A binder for this site on the catalytic subunit of molybdopterin synthase faces a mixed chemical problem. Aromatic rings, a methionine and a proline lie among charged side chains, so the binder must cover greasy surface while leaving nearby polar groups with a partner or access to water.

The target sequence is MEIQLSETPFDPYALLRDFEREPDHLRAHFGAASLFIGTMRDFNEGEAVESLWLEHYPRMTEHELQRIAQEVQQSAPFKRGLIVHRVGHIVPGETIVLIGTWSCHRAEAITATSRMIEALKHRAPFWKKEQRGTKSHWVESNTSGSGINVASKPVKT

The starting design, a 76-residue minibinder, is QKVFFRAFKPKKPEKQVEKFVRALRSFIRSKSGDGDAPRVRVVYDPERGVIIFYAPGSADPELREAARFMKERLQQ

This is the structural model for those sequences.
């Protein structure tokens, strides 16, 4: 299982290609790959979003992502896995997350990727702040942002 | 020796507080091992809306910094 946190934009397709070229990627042993690419939208809660800030404490984040991967592997066994998550300042259209799982059969791969997505949304210790015009908004929920339209906080870049 | 003790009231919704306290508690356990006396602890009392952080002076400084980071974000 490989976990990466990137403070800069990344190309998920190039990362996938490089990951599959590694010597321990035994392609002939896998019957399925399940891939998820999450990208930043230019809107949330009916408002245009100009940018997103993801803040975190790196060692704590890494630990939690490792726990998620281990728990998912126990419940939906996959043979190889990859998580690449963007942090820092993100603009619309950029990739936020890449998840890949490789397994013998499609059921394990599809289930594992789905469970990782849900676990990341609920457990990954990221603080999200969205910039909407001249105001900032801390997102209260990772599932869709159930936060109030509170627009009085200053924005810093 | 010295004991670092801090109690504060978060300004974020309970679900967000619980997520970060759980993540920090897990991180603490990964660093603390299985000793008889826990060295670093974080406790959240949702009824009183209080987070209590306890660390001895000999605790890994990274744990104190992670707790400070969490406190700052939960009070914004």
């Amino acid at each position: 299982m490989e976990i990466q946190l990137s403070e800069t934009p990344f190309d998920p397709y190039a990362l996938l290609r490089d990951f599959e070229r590694e010597p321990d990627h035994l392609r002939a042993h896998f019957g399925a790959a399940s891939l998820f690419i999450g990208t930043m939208r230019d809107f949330n809660e009916g408002e245009a979003v100009e940018s997103l800030w993801l803040e975190h404490y790196p060692r704590m984040t890494e630990h939690e992502l490792q726990r998620i991967a281990q728990e998912v592997q126990q419940s939906a066994p996959f043979k190889r896995g990859l998580i690449v998550h963007r942090v820092g300042h993100i603009v619309p259209g950029e990739t936020i997350v890449l998840i890949g799982t490789w397994s013998c059969h499609r059921a394990e791969a599809i289930t594992a990727t789905s469970r990782m997505i849900e676990a990341l949304k609920h457990r990954a210790p990221f603080w999200k702040k969205e910039q909407r015009g001249t105001k900032s908004h801390w997102v209260e929920s990772n599932t869709s942002g159930s936060g109030i339209n509170v627009a009085s906080k200053p924005v810093k870049t | 020796q010295k004991v670092f003790f801090r109690a504060f009231k978060p300004k974020k919704p309970e679900k967000q507080v619980e997520k970060f306290v759980r993540a920090l508690r897990s991180f603490i356990r990964s660093k603390s091992g299985d000793g008889d006396a826990p060295r670093v602890r974080v406790v959240y009392d949702p009824e009183r809306g209080v987070i209590i952080f306890y660390a001895p002076g000999s605790a890994d400084p990274e744990l104190r910094e992670a707790a400070r980071f969490m406190k700052e974000r939960l009070q914004q």

All structures and binding verdicts here come from computation, with no experimental measurement behind them.

The binder meets the target mainly with two helices. On the first, binder F20 lies against target P125, F126 and W127, and binder F27 against target R59, M60 and H63. The second runs past target E55, H56 and Y57. Each design is compared with its parent, the best design up to that point.

We begin with E65→D on the second helix, where the glutamate rests against target Y57. The replacement is predicted to be beneficial. D65 still lies against Y57, and the binder settles into a somewhat different pose. A shorter acid may fit more comfortably beside the ring, although the contacts alone do not explain the gain. This design becomes the parent.

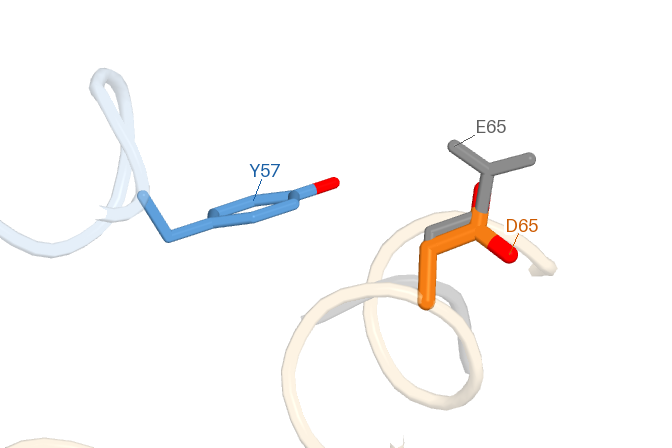
E65→D beside target Y57, with the old side chain gray, the new one orange and target residues blue. Throughout, dashed lines are the polar contacts of just the one model drawn; the description keeps to bonds found in a majority of the models.

Next come Q16→R and F69→W. Binder Q16, on the first helix, only grazes target W127, while F69, on the second, lies against target E55, H56 and Y57. The pair is superior by the score. R16 hydrogen-bonds to the backbone of target V139 and touches E140, and W69 extends its position's reach to target M60 and W127. The pose moves, costing binder E62 its backbone hydrogen bond to Y57. The larger indole plausibly covers more hydrophobic surface, but either replacement could contribute. Both are carried forward.

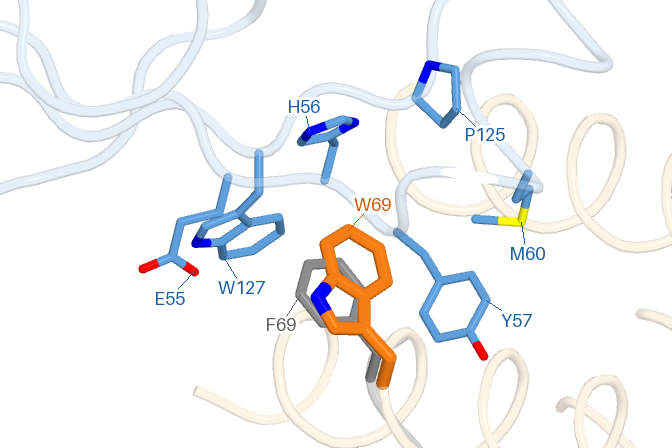
F69→W among target E55, H56, Y57, M60, P125 and W127.

F20→H and F27→I alter both phenylalanines of the first helix, one facing target P125, F126 and W127, the other R59, M60 and H63. This design is far inferior by the score, and no reliable pose emerges. Histidine is more polar than phenylalanine and isoleucine lacks its flat face, so either might spoil the packing. The parent stays.

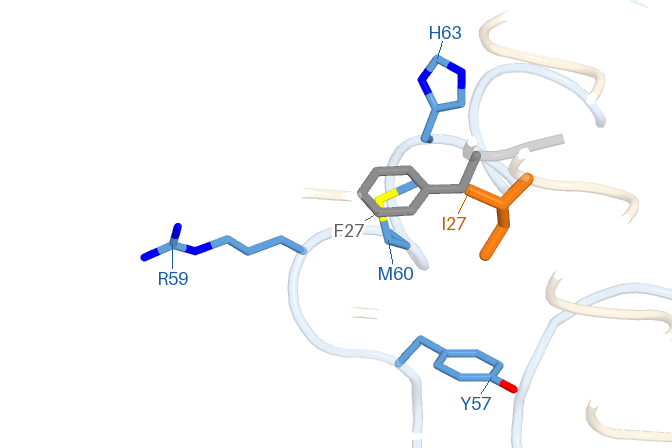
F27→I near target Y57, R59, M60 and H63.

The following design combines R22→T with E62→I. Binder R22, on the first helix, has no consistent partner; E62, on the second, lies against target Y57 and R59 and forms a salt bridge with the latter. The prediction is deleterious. In a shifted pose, T22 brushes target R67, and I62 keeps the packing but cannot pair with a charge. Losing the salt bridge is the likelier cause, though it is not tested alone.

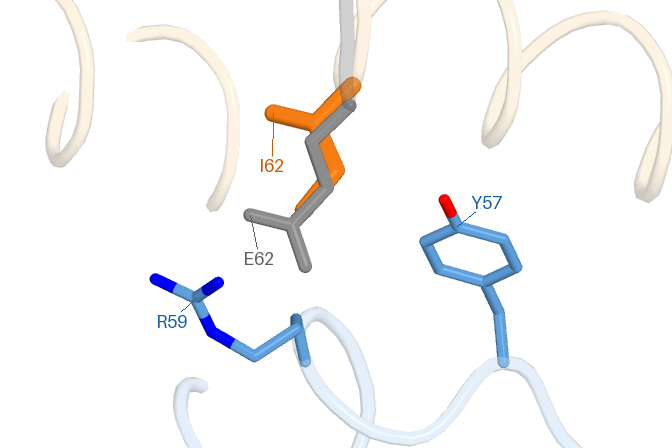
E62→I beside target Y57 and R59.

R73→K exchanges one base for another on the second helix, where the arginine pairs with target E55 and lies against W127. By the score, lysine is inferior. The pose shifts, yet K73 keeps both the salt bridge and the tryptophan contact. Charge alone therefore seems insufficient: arginine's flat guanidinium may suit the carboxylate and neighboring ring better.

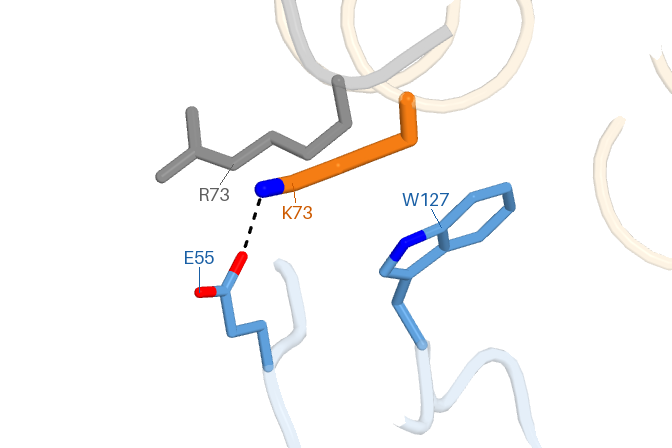
R73→K with target E55 and W127.

On the first helix, K15→E changes a lysine that skims target E140, and S26→A changes a serine hydrogen-bonded to target H63 through both side chain and backbone. Together they are predicted to be neutral. E15 has no lasting contact, while A26 keeps the backbone bond and touches target R67. As the pose adjusts, binder A23 gains target E64 and binder F27 loses H63. These exchanges may cancel, and the parent is retained.

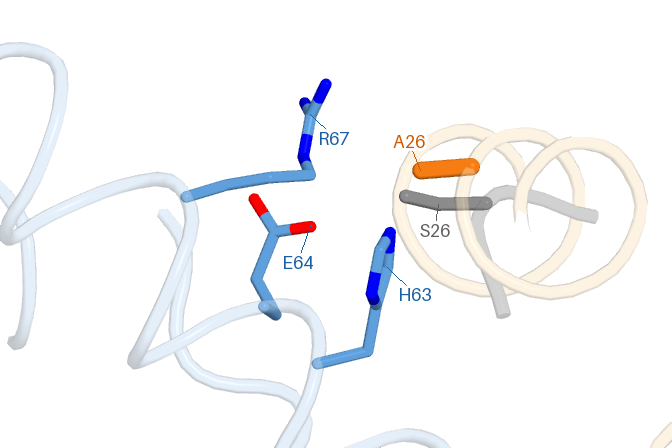
S26→A near target H63, E64 and R67.

R22→K and F27→M pair a conservative change at a position without steady contacts with a change to the ring covering target R59, M60 and H63. The combination is predicted to be strongly deleterious, and the binder cannot be placed with confidence. Suspicion falls mainly on M27, which is hydrophobic but flexible and may be a poor substitute for a rigid ring.

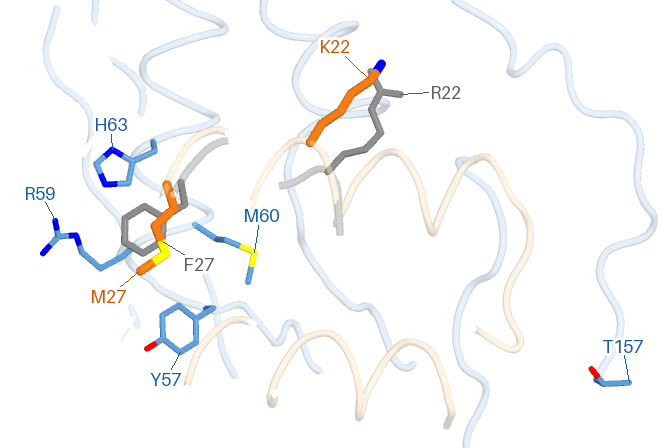
F27→M and R22→K, with target Y57, R59, M60, H63 and T157.

Consider now E18→Q with D65→L. Binder E18, on the first helix, has no regular partner, whereas D65 in the current parent both touches target Y57 and hydrogen-bonds to it. The score marks this design as inferior. Q18 remains unengaged, and L65 touches the tyrosine without the hydrogen bond. Together with the earlier glutamate comparison, this suggests that position 65 suits a short polar side chain.

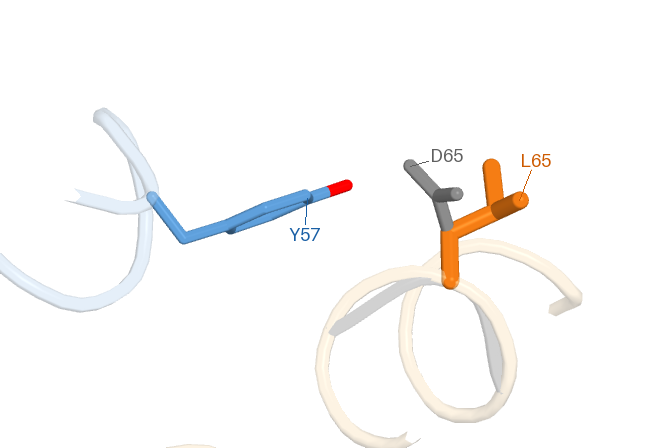
D65→L beside target Y57, with the old binder laid onto the new pose.

F20→Y and F27→W enlarge the rings that face the target's P125–W127 stretch and its R59, M60 and H63 patch. The result is far inferior by the score. Y20 adds a hydrogen bond to the backbone of target F126, W27 reaches Y57, and binder K12 gains a salt bridge with target E140. However, the pose moves, parting binder S30 from target H63 and binder W69 from target M60. Extra bulk may lever the helices out of position; new contacts do not guarantee a better fit.

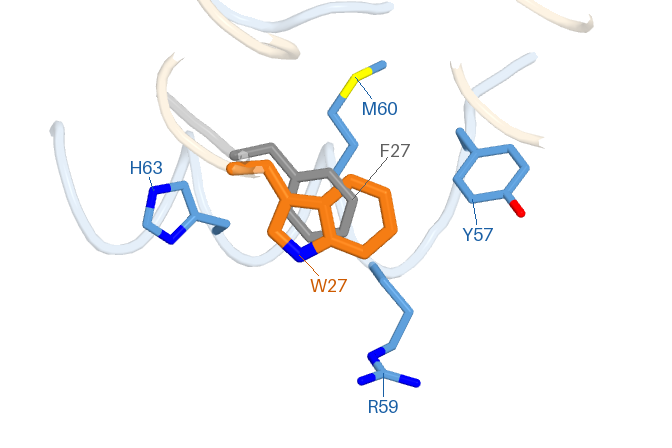
F27→W among target Y57, R59, M60 and H63.

Another design makes K19→I and F27→S. Binder K19, on the first helix, lies along target H122 and R123 and hydrogen-bonds to the backbone of A124, while F27 covers the patch around M60. A strongly deleterious effect is predicted, with no trustworthy pose. Isoleucine cannot donate lysine's hydrogen bond, and serine offers little hydrophobic surface, so either loss could be responsible.

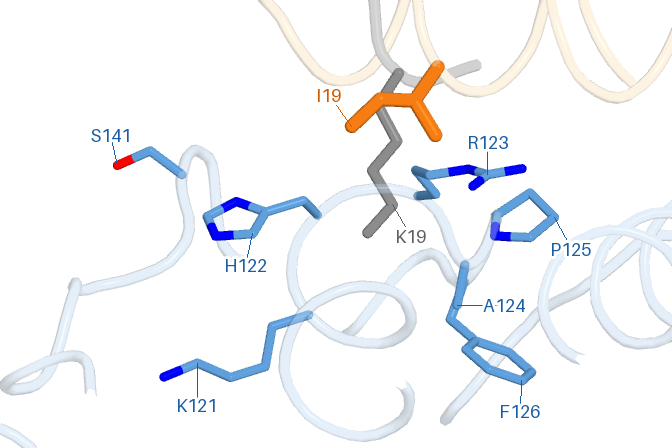
K19→I near target K121 through F126 and S141.

S30→L alters a first-helix serine touching target H63, and W69→F restores the original ring at the position contacting target E55, H56, Y57, M60 and W127. This pair proves far inferior by the score. L30 still touches H63, but F69 loses E55 and M60, and the altered pose brings binder R29 close to the likewise positive target R67. Reduced packing and charge repulsion may both contribute.

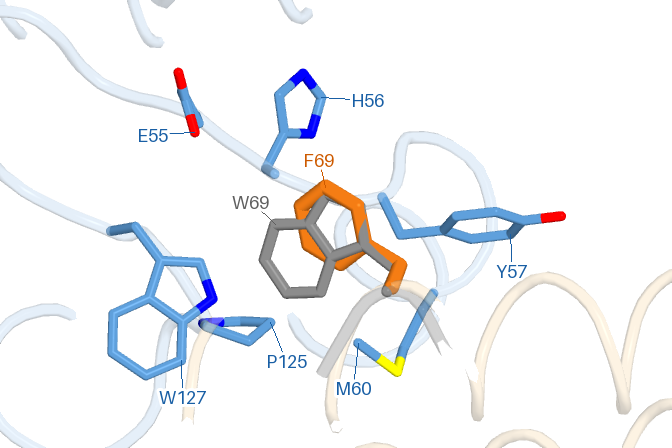
W69→F among target E55, H56, Y57, M60, P125 and W127.

K12→D changes a loop lysine resting on target W127, and A66→G changes a second-helix alanine resting on target Y57. The design is predicted to be strongly deleterious. The binder shifts, leaving D12 only glancing contact with target W127 and W138, and G66 hardly meeting Y57. Both side chains are shorter, which probably loosens the packing, and glycine may also destabilize the helix.

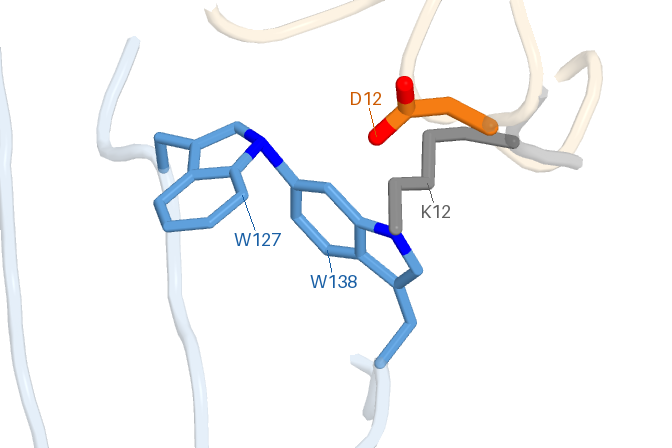
K12→D near target W127 and W138, with the old binder laid onto the new pose.

A66→Q changes that same alanine against target Y57, this time alone. Glutamine is far inferior by the score and yields no dependable pose. The likely explanation is limited space: a methyl group fits against the tyrosine, whereas a longer polar side chain crowds it and glycine would leave a gap.

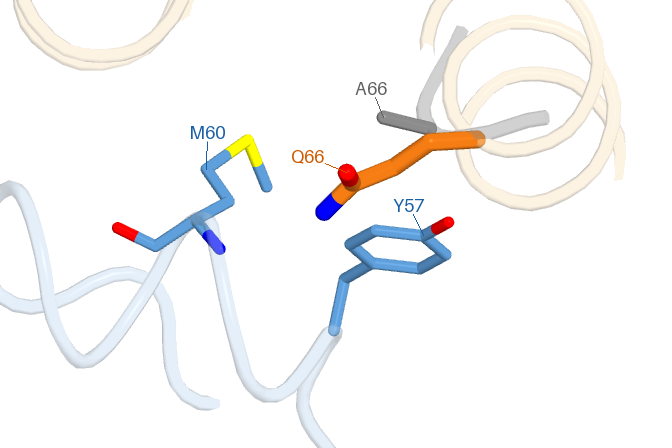
A66→Q near target Y57 and M60, with the variant laid onto the parent's pose.

K19→E reverses the charge of the residue bonded to the backbone of target A124, while W69→F shrinks the ring spanning target Y57, M60 and W127. The prediction is strongly deleterious, and the binder's placement is uncertain. Glutamate, like isoleucine, cannot donate a side-chain hydrogen bond to a backbone carbonyl, which may compound the effect of the smaller ring.

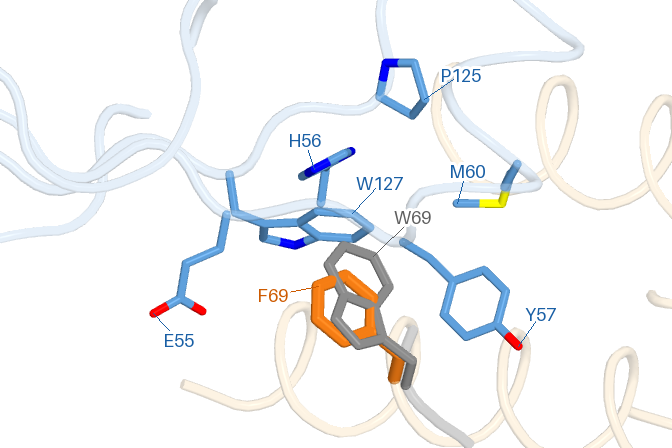
W69→F with target E55, H56, Y57, M60, P125 and W127.

S26→A and W69→F now appear together, removing the hydroxyl bonded to target H63 and the indole that reaches target M60 and W127. This design is inferior by the score. In the shifted pose, A26 keeps its backbone bond and touches target R67, and binder K12 pairs with target E140, but F69 loses M60 and W127. Because S26→A was tolerated in another pairing, the smaller ring is the more probable cause.

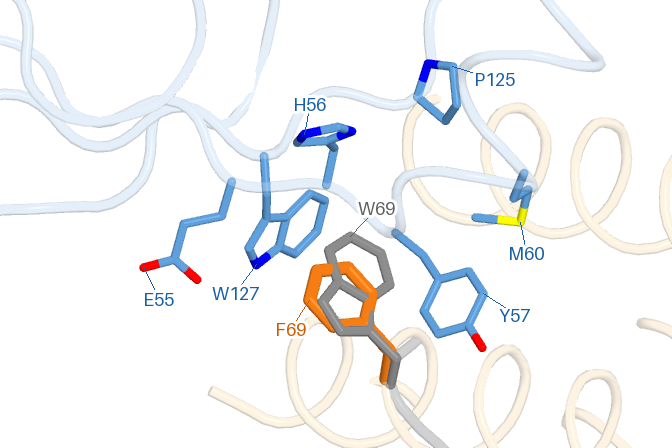
W69→F beside target E55, H56, Y57, M60, P125 and W127.

F4→T changes a strand residue with no steady target contact, and K12→Q changes the loop lysine lying on target W127. The pair is predicted to be beneficial. T4 stays clear of the target, Q12 keeps the tryptophan contact, and the pose shifts. Glutamine may retain enough reach where aspartate did not, but the contacts do not explain the gain or divide the credit. Both replacements are kept.

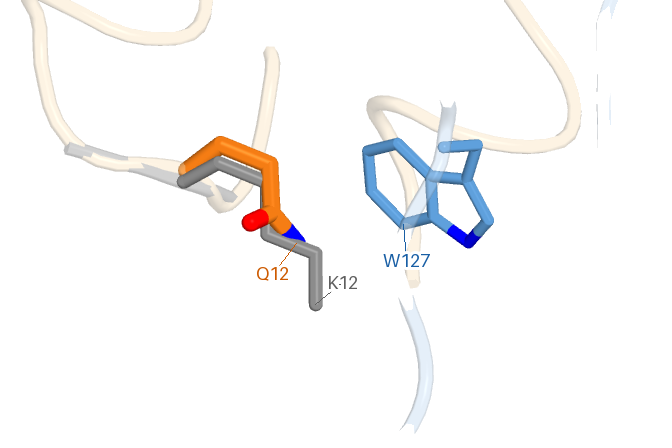
K12→Q beside target W127, with the old binder laid onto the new pose.

This is the best design overall, far superior to the start by the score and with a confidently predicted interface. It carries F4→T, K12→Q, Q16→R, E65→D and F69→W. In its model, binder R16 now lies against target W127.

The final sequence is QKVTFRAFKPKQPEKRVEKFVRALRSFIRSKSGDGDAPRVRVVYDPERGVIIFYAPGSADPELRDAARWMKERLQQ

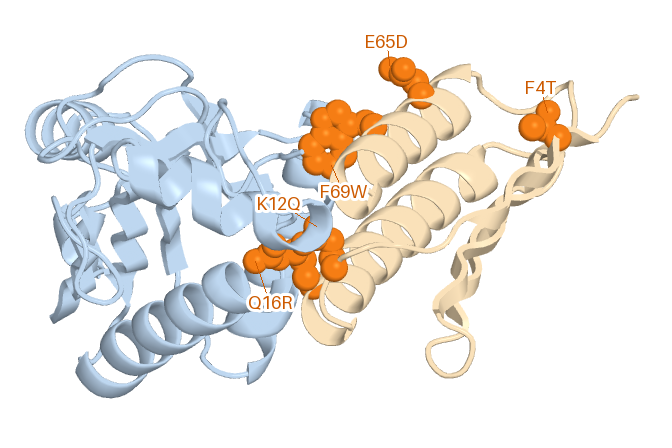
The whole final complex, with the target pale blue, the binder pale orange and side chains that differ from the start as orange spheres.

The predictions favor an aromatic core of well-matched size: phenylalanine at binder 20 against target P125, F126 and W127, phenylalanine at 27 over target R59, M60 and H63, and tryptophan at 69 reaching target Y57, M60 and W127. Every design changing F20 or F27 falls far behind, although none changes either alone. Position 66 appears to need alanine, with little room beside target Y57.

Around that core, the models prefer specific polar partners: binder K19 for the backbone of target A124, E62 for target R59, D65 for target Y57, and arginine over lysine at 73 for target E55. Positions 12 and 16 accommodate longer polar side chains beside target W127, and the hydroxyl at 26 seems dispensable. The predictions argue against resizing the core rings, crowding or emptying position 66, and trading the paired polar groups for hydrophobic ones.